The target is ribosome-binding factor A from Blattabacterium cuenoti.

Target sequence: MNVLKKKKLLSILYIEMSQILNEDMRNNYCIQNLKNVIVTLIKIDMSSDINSMKIYIKIYPIFDKKIENFIVLRSNIYRKLLSKNLRYYVKKIPKLYFHVFNN

Starting minibinder: SDIRKLYRRALKMGDEEAVRFVESLIKKHADRLDDSTRKALKFLLDMLKEVVREEKEENSEEARLAYRSIIINIFSILKKAAEKQ

Predicted complex (target, then binder):
Amino acid sequence: MNVLKKKKLLSILYIEMSQILNEDMRNNYCIQNLKNVIVTLIKIDMSSDINSMKIYIKIYPIFDKKIENFIVLRSNIYRKLLSKNLRYYVKKIPKLYFHVFNN
Amino acid sequence: SDIRKLYRRALKMGDEEAVRFVESLIKKHADRLDDSTRKALKFLLDMLKEVVREEKEENSEEARLAYRSIIINIFSILKKAAEKQ
């Protein structure tokens, strides 16, 4: 993939992945009675072959391993949701690796 | 909804103008927000200001991209708050 196409892909990913994560938190993470859990996407490191990407996030109000585990276990769901927006850019949706910043 | 129109308007602004616009929207809605929501918006607004500063001062493309994720979160919260009226 050329540099321009890669930049456009990253721009789409920051928007779409952020929307997917927060909608999933809002709709499907109800263990703590709908606390205002917010996932903020800080950085995406995409591999040179576009087969994987590391997604760095912060969780508000506090870091909770249960939230991280919930997101990690659902990575294939997120890949399926991304496919609609990425089909013009990649033949295969990259593997997602999530890294949560402590804050 | 009206919040969706405000989101689209913010995306057309320069980043510093958008921060002021979002800050004013948060203040306008403040009396209808519970404490947890106000604190979450404060956190996101502070992050938005930081990434705008980083993009400008450090020419950070990552900060420019992170800006979009933060502003989406802010408007998602504002939309939810507006729907509870």

Nothing here is measured in a lab: the structures are computed, and each effect is judged from the predicted interface.

We begin with A40→L + M47→H + K80→N in the binder. On helix 3, A40 rests against target Y60 and M47 against target T40, while K80 on helix 4 has no stable partner. The variant comes out behind in the prediction, so the starting design remains our baseline. The model cannot place it reliably, which leaves no contacts to explain why.

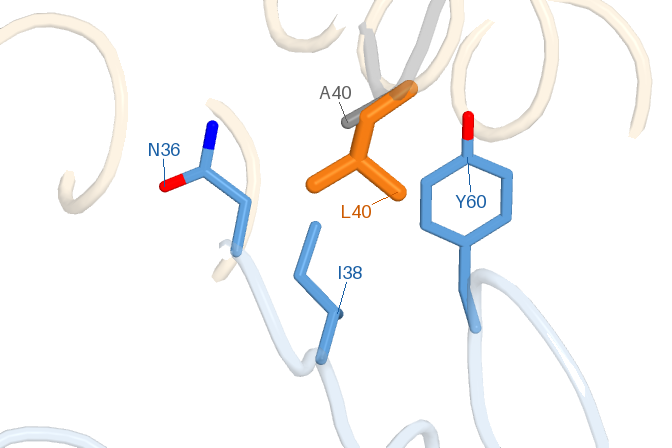
A40→L overlaid on the baseline pose near target N36, I38 and Y60, with the old side chain gray, the new one orange and target residues blue. Each close-up shows one of several predicted models, with close polar atoms joined by dashes; only those that persist from model to model count as bonds in the text.

Step two is R32→K + K39→S. R32 on helix 2 makes no lasting contact, and K39 only grazes target Y60. The pair is predicted to be neutral, and we leave it out. S39 hydrogen-bonds to Y60 through its backbone while binder T37 loses its bond to target N36, perhaps an even trade.

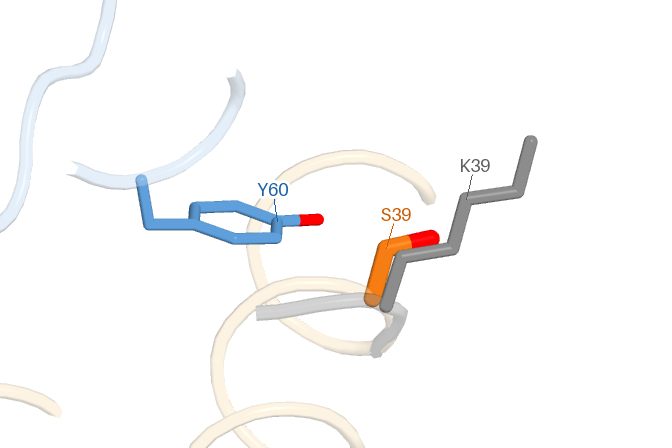
K39→S beside target Y60.

Now take A40→Q + F43→Y, where both original residues lean on target Y60. The modelled interaction gets much stronger, and this becomes the baseline. Both new side chains pack against target I38 as well as Y60, and Q40 hydrogen-bonds to the side chain and backbone of target N36. Glutamine plausibly suits this spot because it can cover a nonpolar patch and still offer a polar tip, though we cannot separate its share from the tyrosine's.

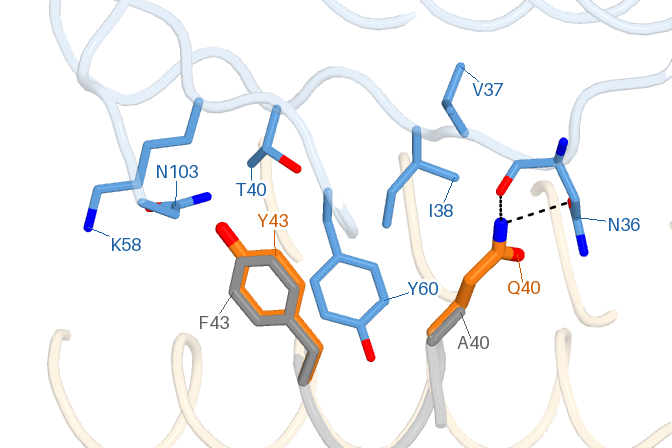
A40→Q + F43→Y with target N36, I38, Y60 and their neighbours.

Step four, V51→K + I71→L, changes two residues with no regular target contact. It is predicted to be beneficial, and we keep both. Neither new residue engages the target either, but on binder helix 1, R4 gains a salt bridge to target E16 and a hydrogen bond to Q19, and Y7 meets target I15. The effect is presumably indirect, perhaps through how the binder's helices settle.

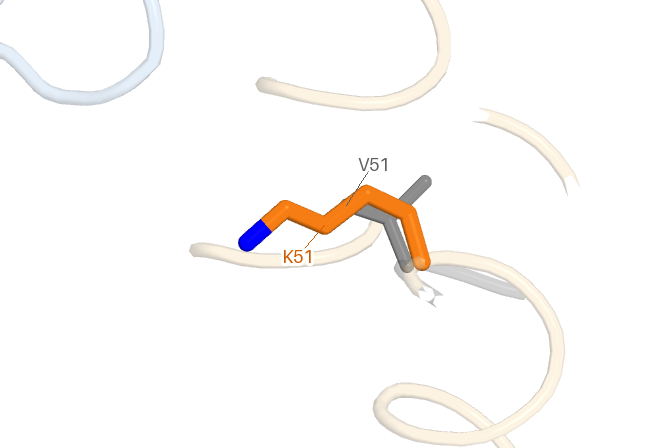
V51→K, with no target residue near enough to draw.

Next comes T37→V + L65→N. T37 now has no steady partner, while L65 on helix 4 lies against target L10, S11 and Y14. The prediction hardly moves, and the baseline stands. N65 keeps only Y14, and binder N73 loses its bonds to target V39 and T40, so these lost contacts look dispensable here.

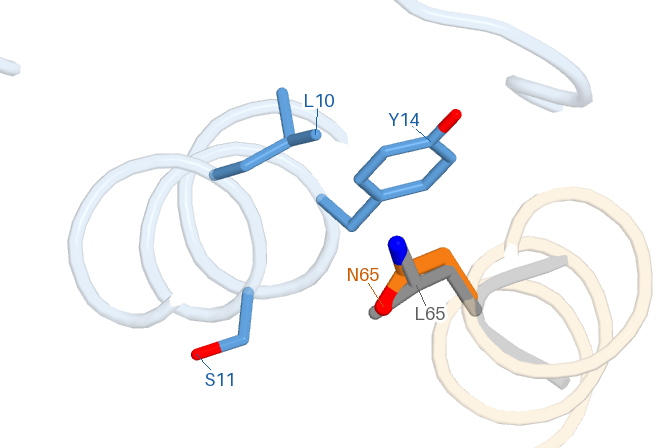
L65→N beside target L10, S11 and Y14.

Step six is R4→H + S36→N + E62→W + S69→M. R4 holds target E16 and Q19, S36 touches target N36, E62 pairs with target K43, and S69 hydrogen-bonds to target S18 and the L41 backbone. This variant is much less likely to bind, by the model, and is dropped. W62 spreads over target L10, Y14, K43 and I44, and M69 over Y14, I15 and S18. Yet H4 disengages, and the salt bridges and the serine's hydrogen bonds disappear. Added bulk may be holding helix 4 off the surface.

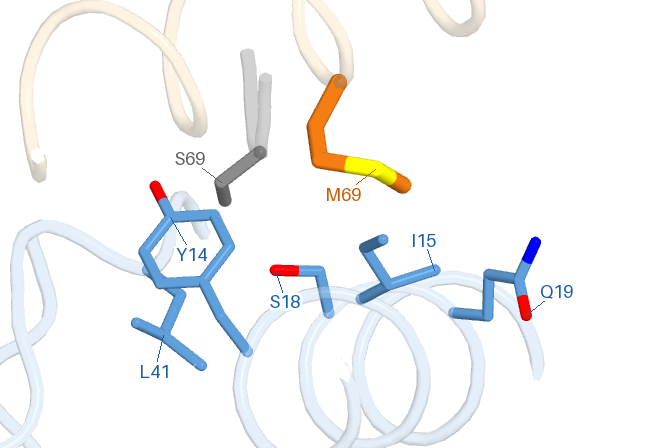
S69→M among target Y14, I15, S18 and L41.

Consider Y43→R + R68→E. Y43 covers target I38 and Y60, and R68 just brushes target S11 and I15. The modelled interaction gets far weaker, so we discard the pair. The binder shifts, R43 merely skims target N36 and P61, and E68 finds no partner. A flexible, charged arginine is probably a poor stand-in for a ring on that nonpolar patch.

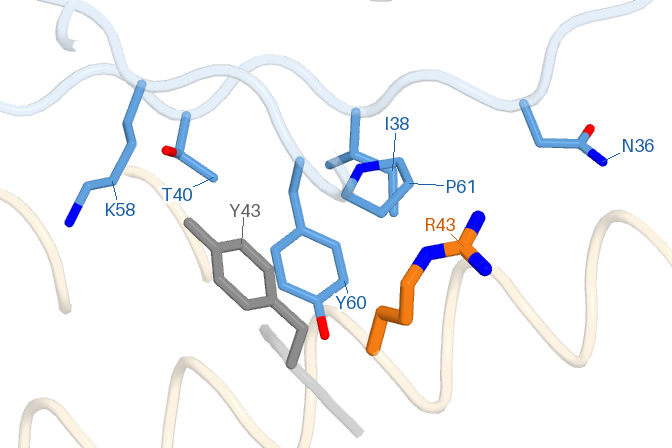
Y43→R near target N36, I38, Y60 and P61.

In step eight we have I3→M + R4→G + N73→D. I3 grazes target Q19, R4 bonds to E16 and Q19, and N73 bonds to target N22, T40 and the V39 backbone. The set is predicted to be deleterious and is not kept. M3 and G4 hold nothing, while D73 retains N22 and T40 but loses V39. Unlike asparagine, aspartate cannot donate a side-chain hydrogen bond, though the loss of R4 may matter as much.

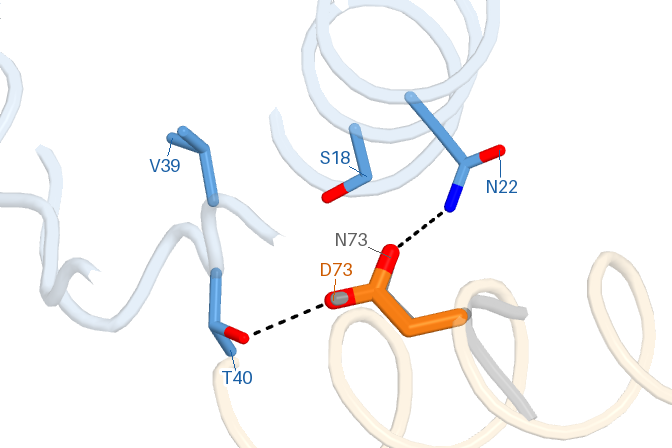
N73→D with target S18, N22, V39 and T40.

Then there is K39→M + S69→T + I77→M. K39 and I77 lightly touch target Y60 and I38 respectively, and S69 bonds to target S18 and L41. The variant comes out far behind in the prediction and is set aside. In a shifted pose, M39 is free, M77 meets target R26, and T69 sits on target T40 without the serine's bonds. Even one extra methyl group may be too much at 69.

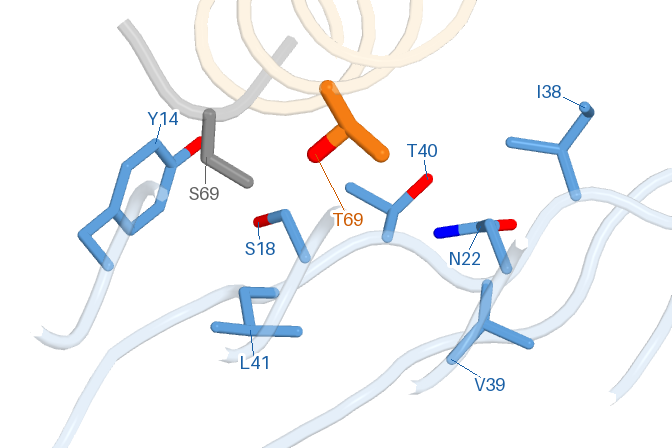
S69→T near target S18, T40 and L41.

Step ten is I3→V + R4→L + L44→M. I3 skims target Q19, R4 bonds to E16 and Q19, and L44 packs against target I38. The model finds this one less likely to bind, so the baseline stays. M44 still reaches I38, but V3 and L4 only brush Q19, and binder S76 loses its bond to target R26. Leucine cannot replace arginine's polar contacts, which may explain part of the drop.

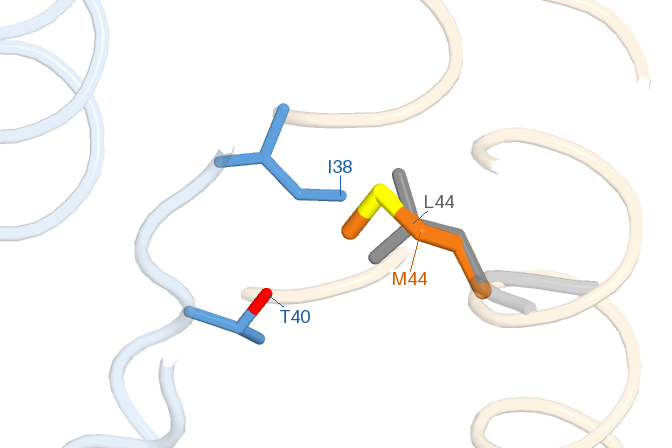
L44→M beside target I38 and T40.

We turn to L65→N + A66→Q + R68→G + S69→A, all on helix 4. L65 covers target L10, S11 and Y14, A66 touches I42, R68 grazes S11 and I15, and S69 bonds to S18 and L41. The modelled interaction gets stronger, and all four enter the baseline. A69 nestles against target Y14 and L41 and bonds to S18 through its backbone, so the hydroxyl appears unnecessary. Q66 gains a hydrogen bond to the target I42 backbone, N65 lies on S11 and Y14, and G68 skims I15. Smaller side chains may let the helix sit closer while glutamine reaches the target's strand.

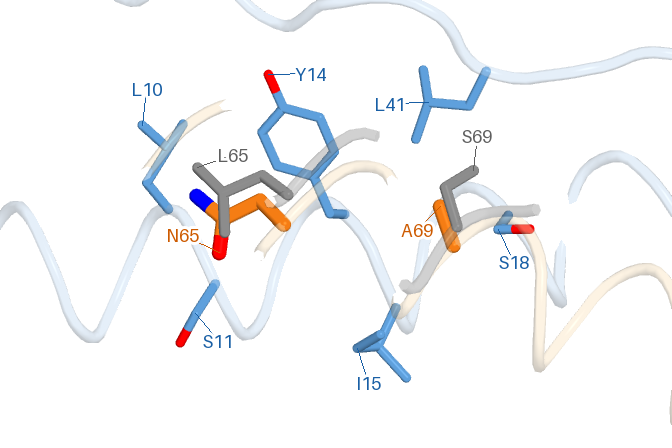
S69→A + L65→N with target L10, S11, Y14, S18 and L41.

Step twelve is Y43→L + L44→K + N65→L. At present Y43 rests on target Y60, L44 on I38, and N65 on S11 and Y14. The trio is predicted to be strongly deleterious, and we pass over it. The pose moves, with L43 and K44 meeting target N36 and L65 meeting Y14 and I42. Earlier baselines tolerate leucine at 65, so suspicion falls on the lost ring and the charge placed beside target I38.

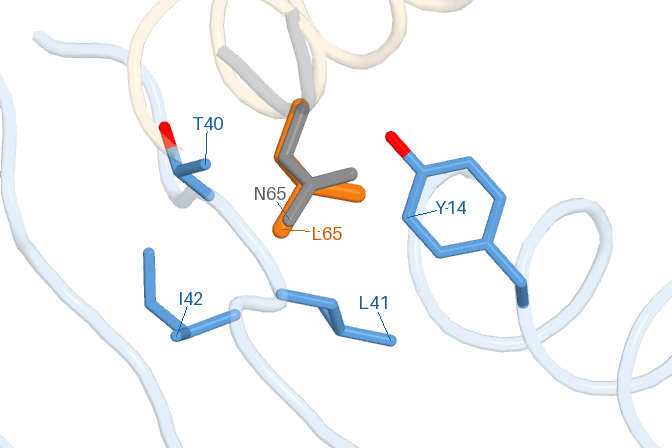
N65→L near target Y14 and I42, with the old binder overlaid on the new pose.

What about S36→M + K39→E? S36 hydrogen-bonds to target N36, and K39 grazes target Y60. By the model, this design is far less likely to bind, and it goes no further. The binder repositions: M36 lands on target C30, E39 bonds to target N36, and Q40 leaves Y60. The new contacts seem to come at the expense of helix 3's seat.

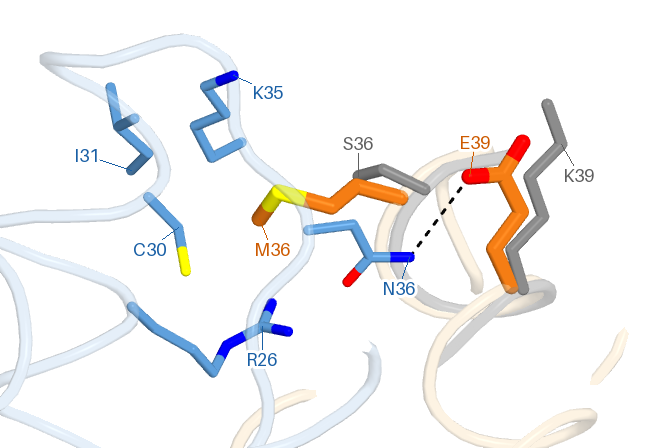
S36→M + K39→E near target C30 and N36, with the old binder overlaid on the new pose.

Step fourteen is R4→K + S36→E + N73→A. R4 bonds to target E16 and Q19, S36 to target N36, and N73 to target N22 and the V39 backbone. The result is level in the prediction, and the baseline is unchanged. K4 reproduces the arginine's bonds, as its positive charge allows, and E36 still touches N36. A73 only brushes target S18 and N22, so the asparagine's bonds appear expendable in this combination.

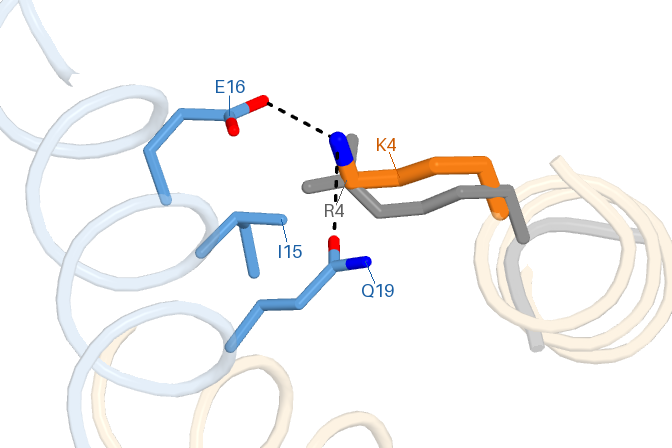
R4→K with target I15, E16 and Q19.

Now we try I3→V + L44→A. I3 skims target Q19 and E23, and L44 packs against target I38. The modelled interaction gets weaker, and neither is kept. The pose shifts, and V3 settles on Q19 while A44 hardly reaches I38. Alanine may be too short to support helix 3 there, although V3 appears in an earlier unfavourable set too.

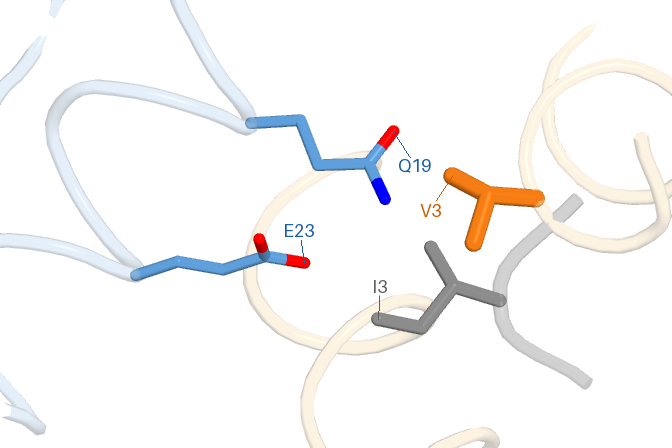
I3→V beside target Q19 and E23.

Step sixteen combines R4→N + K39→E + N65→F + N73→S. R4 holds target E16 and Q19, K39 grazes Y60, N65 lies on S11 and Y14, and N73 bonds to N22 and V39. This falls well behind in the prediction and is rejected. F65 touches more of the target, from K7 to Y14, but N4 keeps only Q19, E39 has no partner, and S73 just skims N22 and T40. The broader packing evidently fails to offset the other changes.

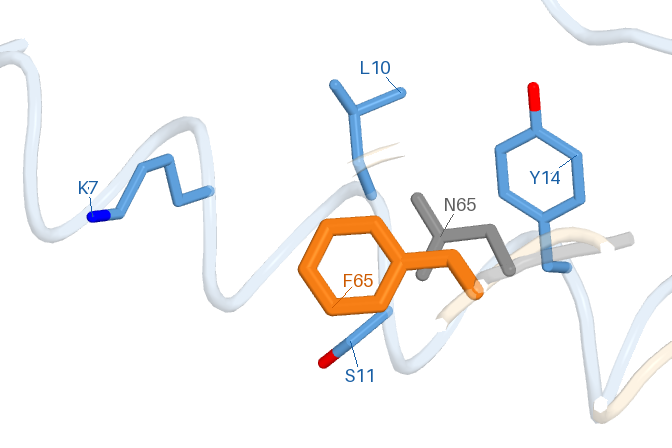
N65→F against target K7, L10, S11 and Y14.

Further along helix 4 we have I72→A + S76→V + K80→D. I72 packs against target I15, S18 and Q19, S76 hydrogen-bonds to target R26, and K80 lies against that same arginine. The design is more likely to bind, by the model, and becomes the baseline. D80 forms a salt bridge with R26, V76 packs against Q19, N22 and E23, and A72 keeps Q19. Binder Q40 also bonds to R26. Replacing a like charge with an opposite one is a plausible contributor, and the gain comes despite R4 losing its bonds.

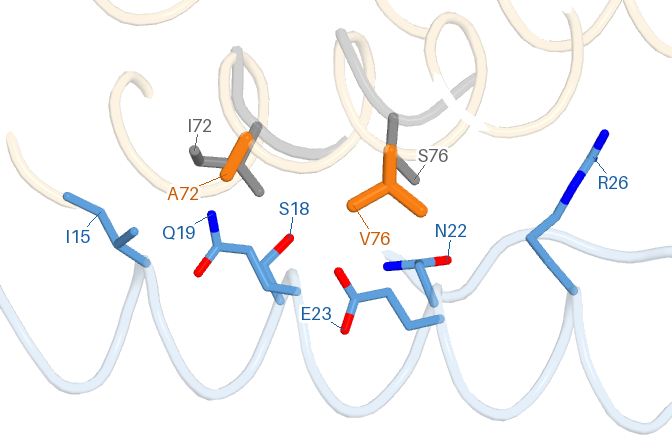
S76→V + I72→A with target Q19, N22, E23 and R26.

Step eighteen is E61→P + A69→E. E61 touches target K7, and A69 is tucked against target Y14 and L41. The pair is predicted to be severely deleterious, and we keep the baseline. No reliable pose emerges, so we can only infer that glutamate crowds the space at 69, or that proline disturbs helix 4.

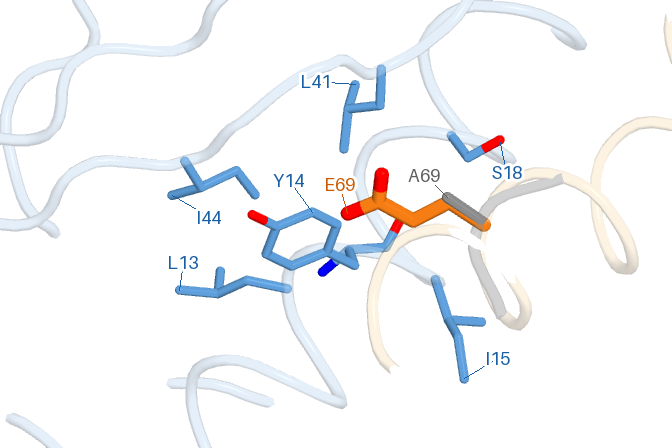
A69→E overlaid on the baseline pose near target Y14, S18 and L41.

Step nineteen is E62→K + N73→D + I77→T. E62 hydrogen-bonds to target Y14, N73 to N22 and V39, and I77 packs against target I38. The modelled interaction gets much weaker, and the baseline holds. Again there is no trustworthy pose to read. Aspartate at 73 may bury a charge, but the charge reversal at 62 or the smaller, polar residue at 77 could also be responsible.

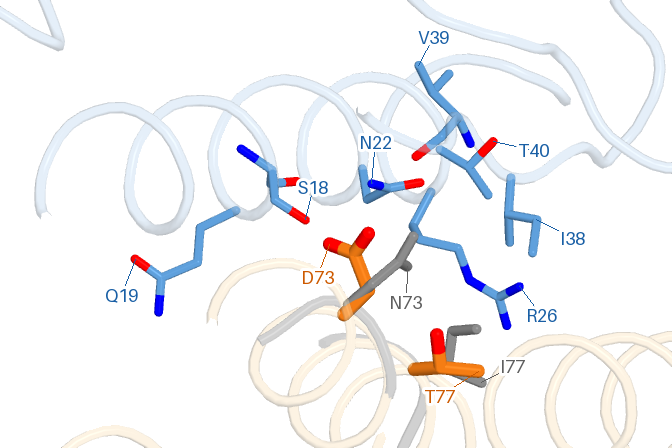
N73→D + I77→T overlaid on the baseline pose near target N22, I38, V39 and T40.

The best design is therefore the one from step seventeen, carrying the substitutions of steps three, four, eleven and seventeen. It comes out far ahead of the start in the prediction, with a confidently modelled interface.

Final sequence: SDIRKLYRRALKMGDEEAVRFVESLIKKHADRLDDSTRKQLKYLLDMLKEKVREEKEENSEEARNQYGAILANIFVILKDAAEKQ

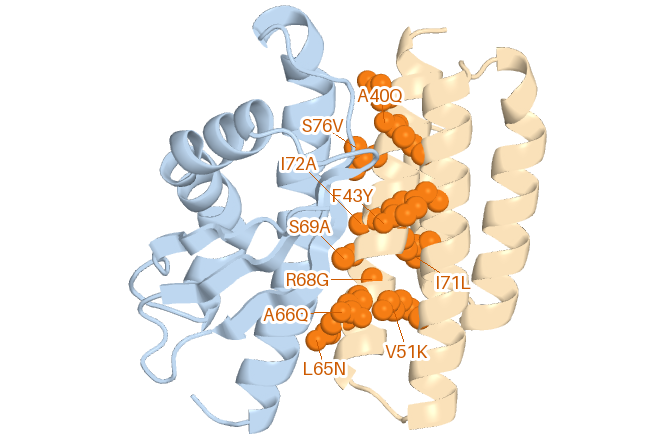
The final complex, with the target pale blue, the binder pale orange and the changed side chains as orange spheres.

So what does this target want? Because the substitutions come in groups, these are patterns that the predictions favor. On binder helix 3, they favor covering target I38 and Y60 with glutamine at 40, an aromatic ring at 43 and leucine at 44, with M47 resting on target T40. On helix 4, they favor alanine at 69 against target Y14 and L41, and glutamine at 66 reaching the I42 backbone. Further along, they favor A72 and V76 against the target helix around Q19, I77 on I38, and an acid at 80 facing R26. Position 65 accepts leucine or asparagine, and 73 asparagine or alanine. A positive residue at 4 fares best while that position pairs with target E16, though the final pose does without the contact.

The predictions disfavor sets that put anything larger than serine at 69, remove the ring at 43, replace leucine at 44, or place an acid at 39 or 73. They also give no sign that a bulky side chain helps simply by touching more of the target.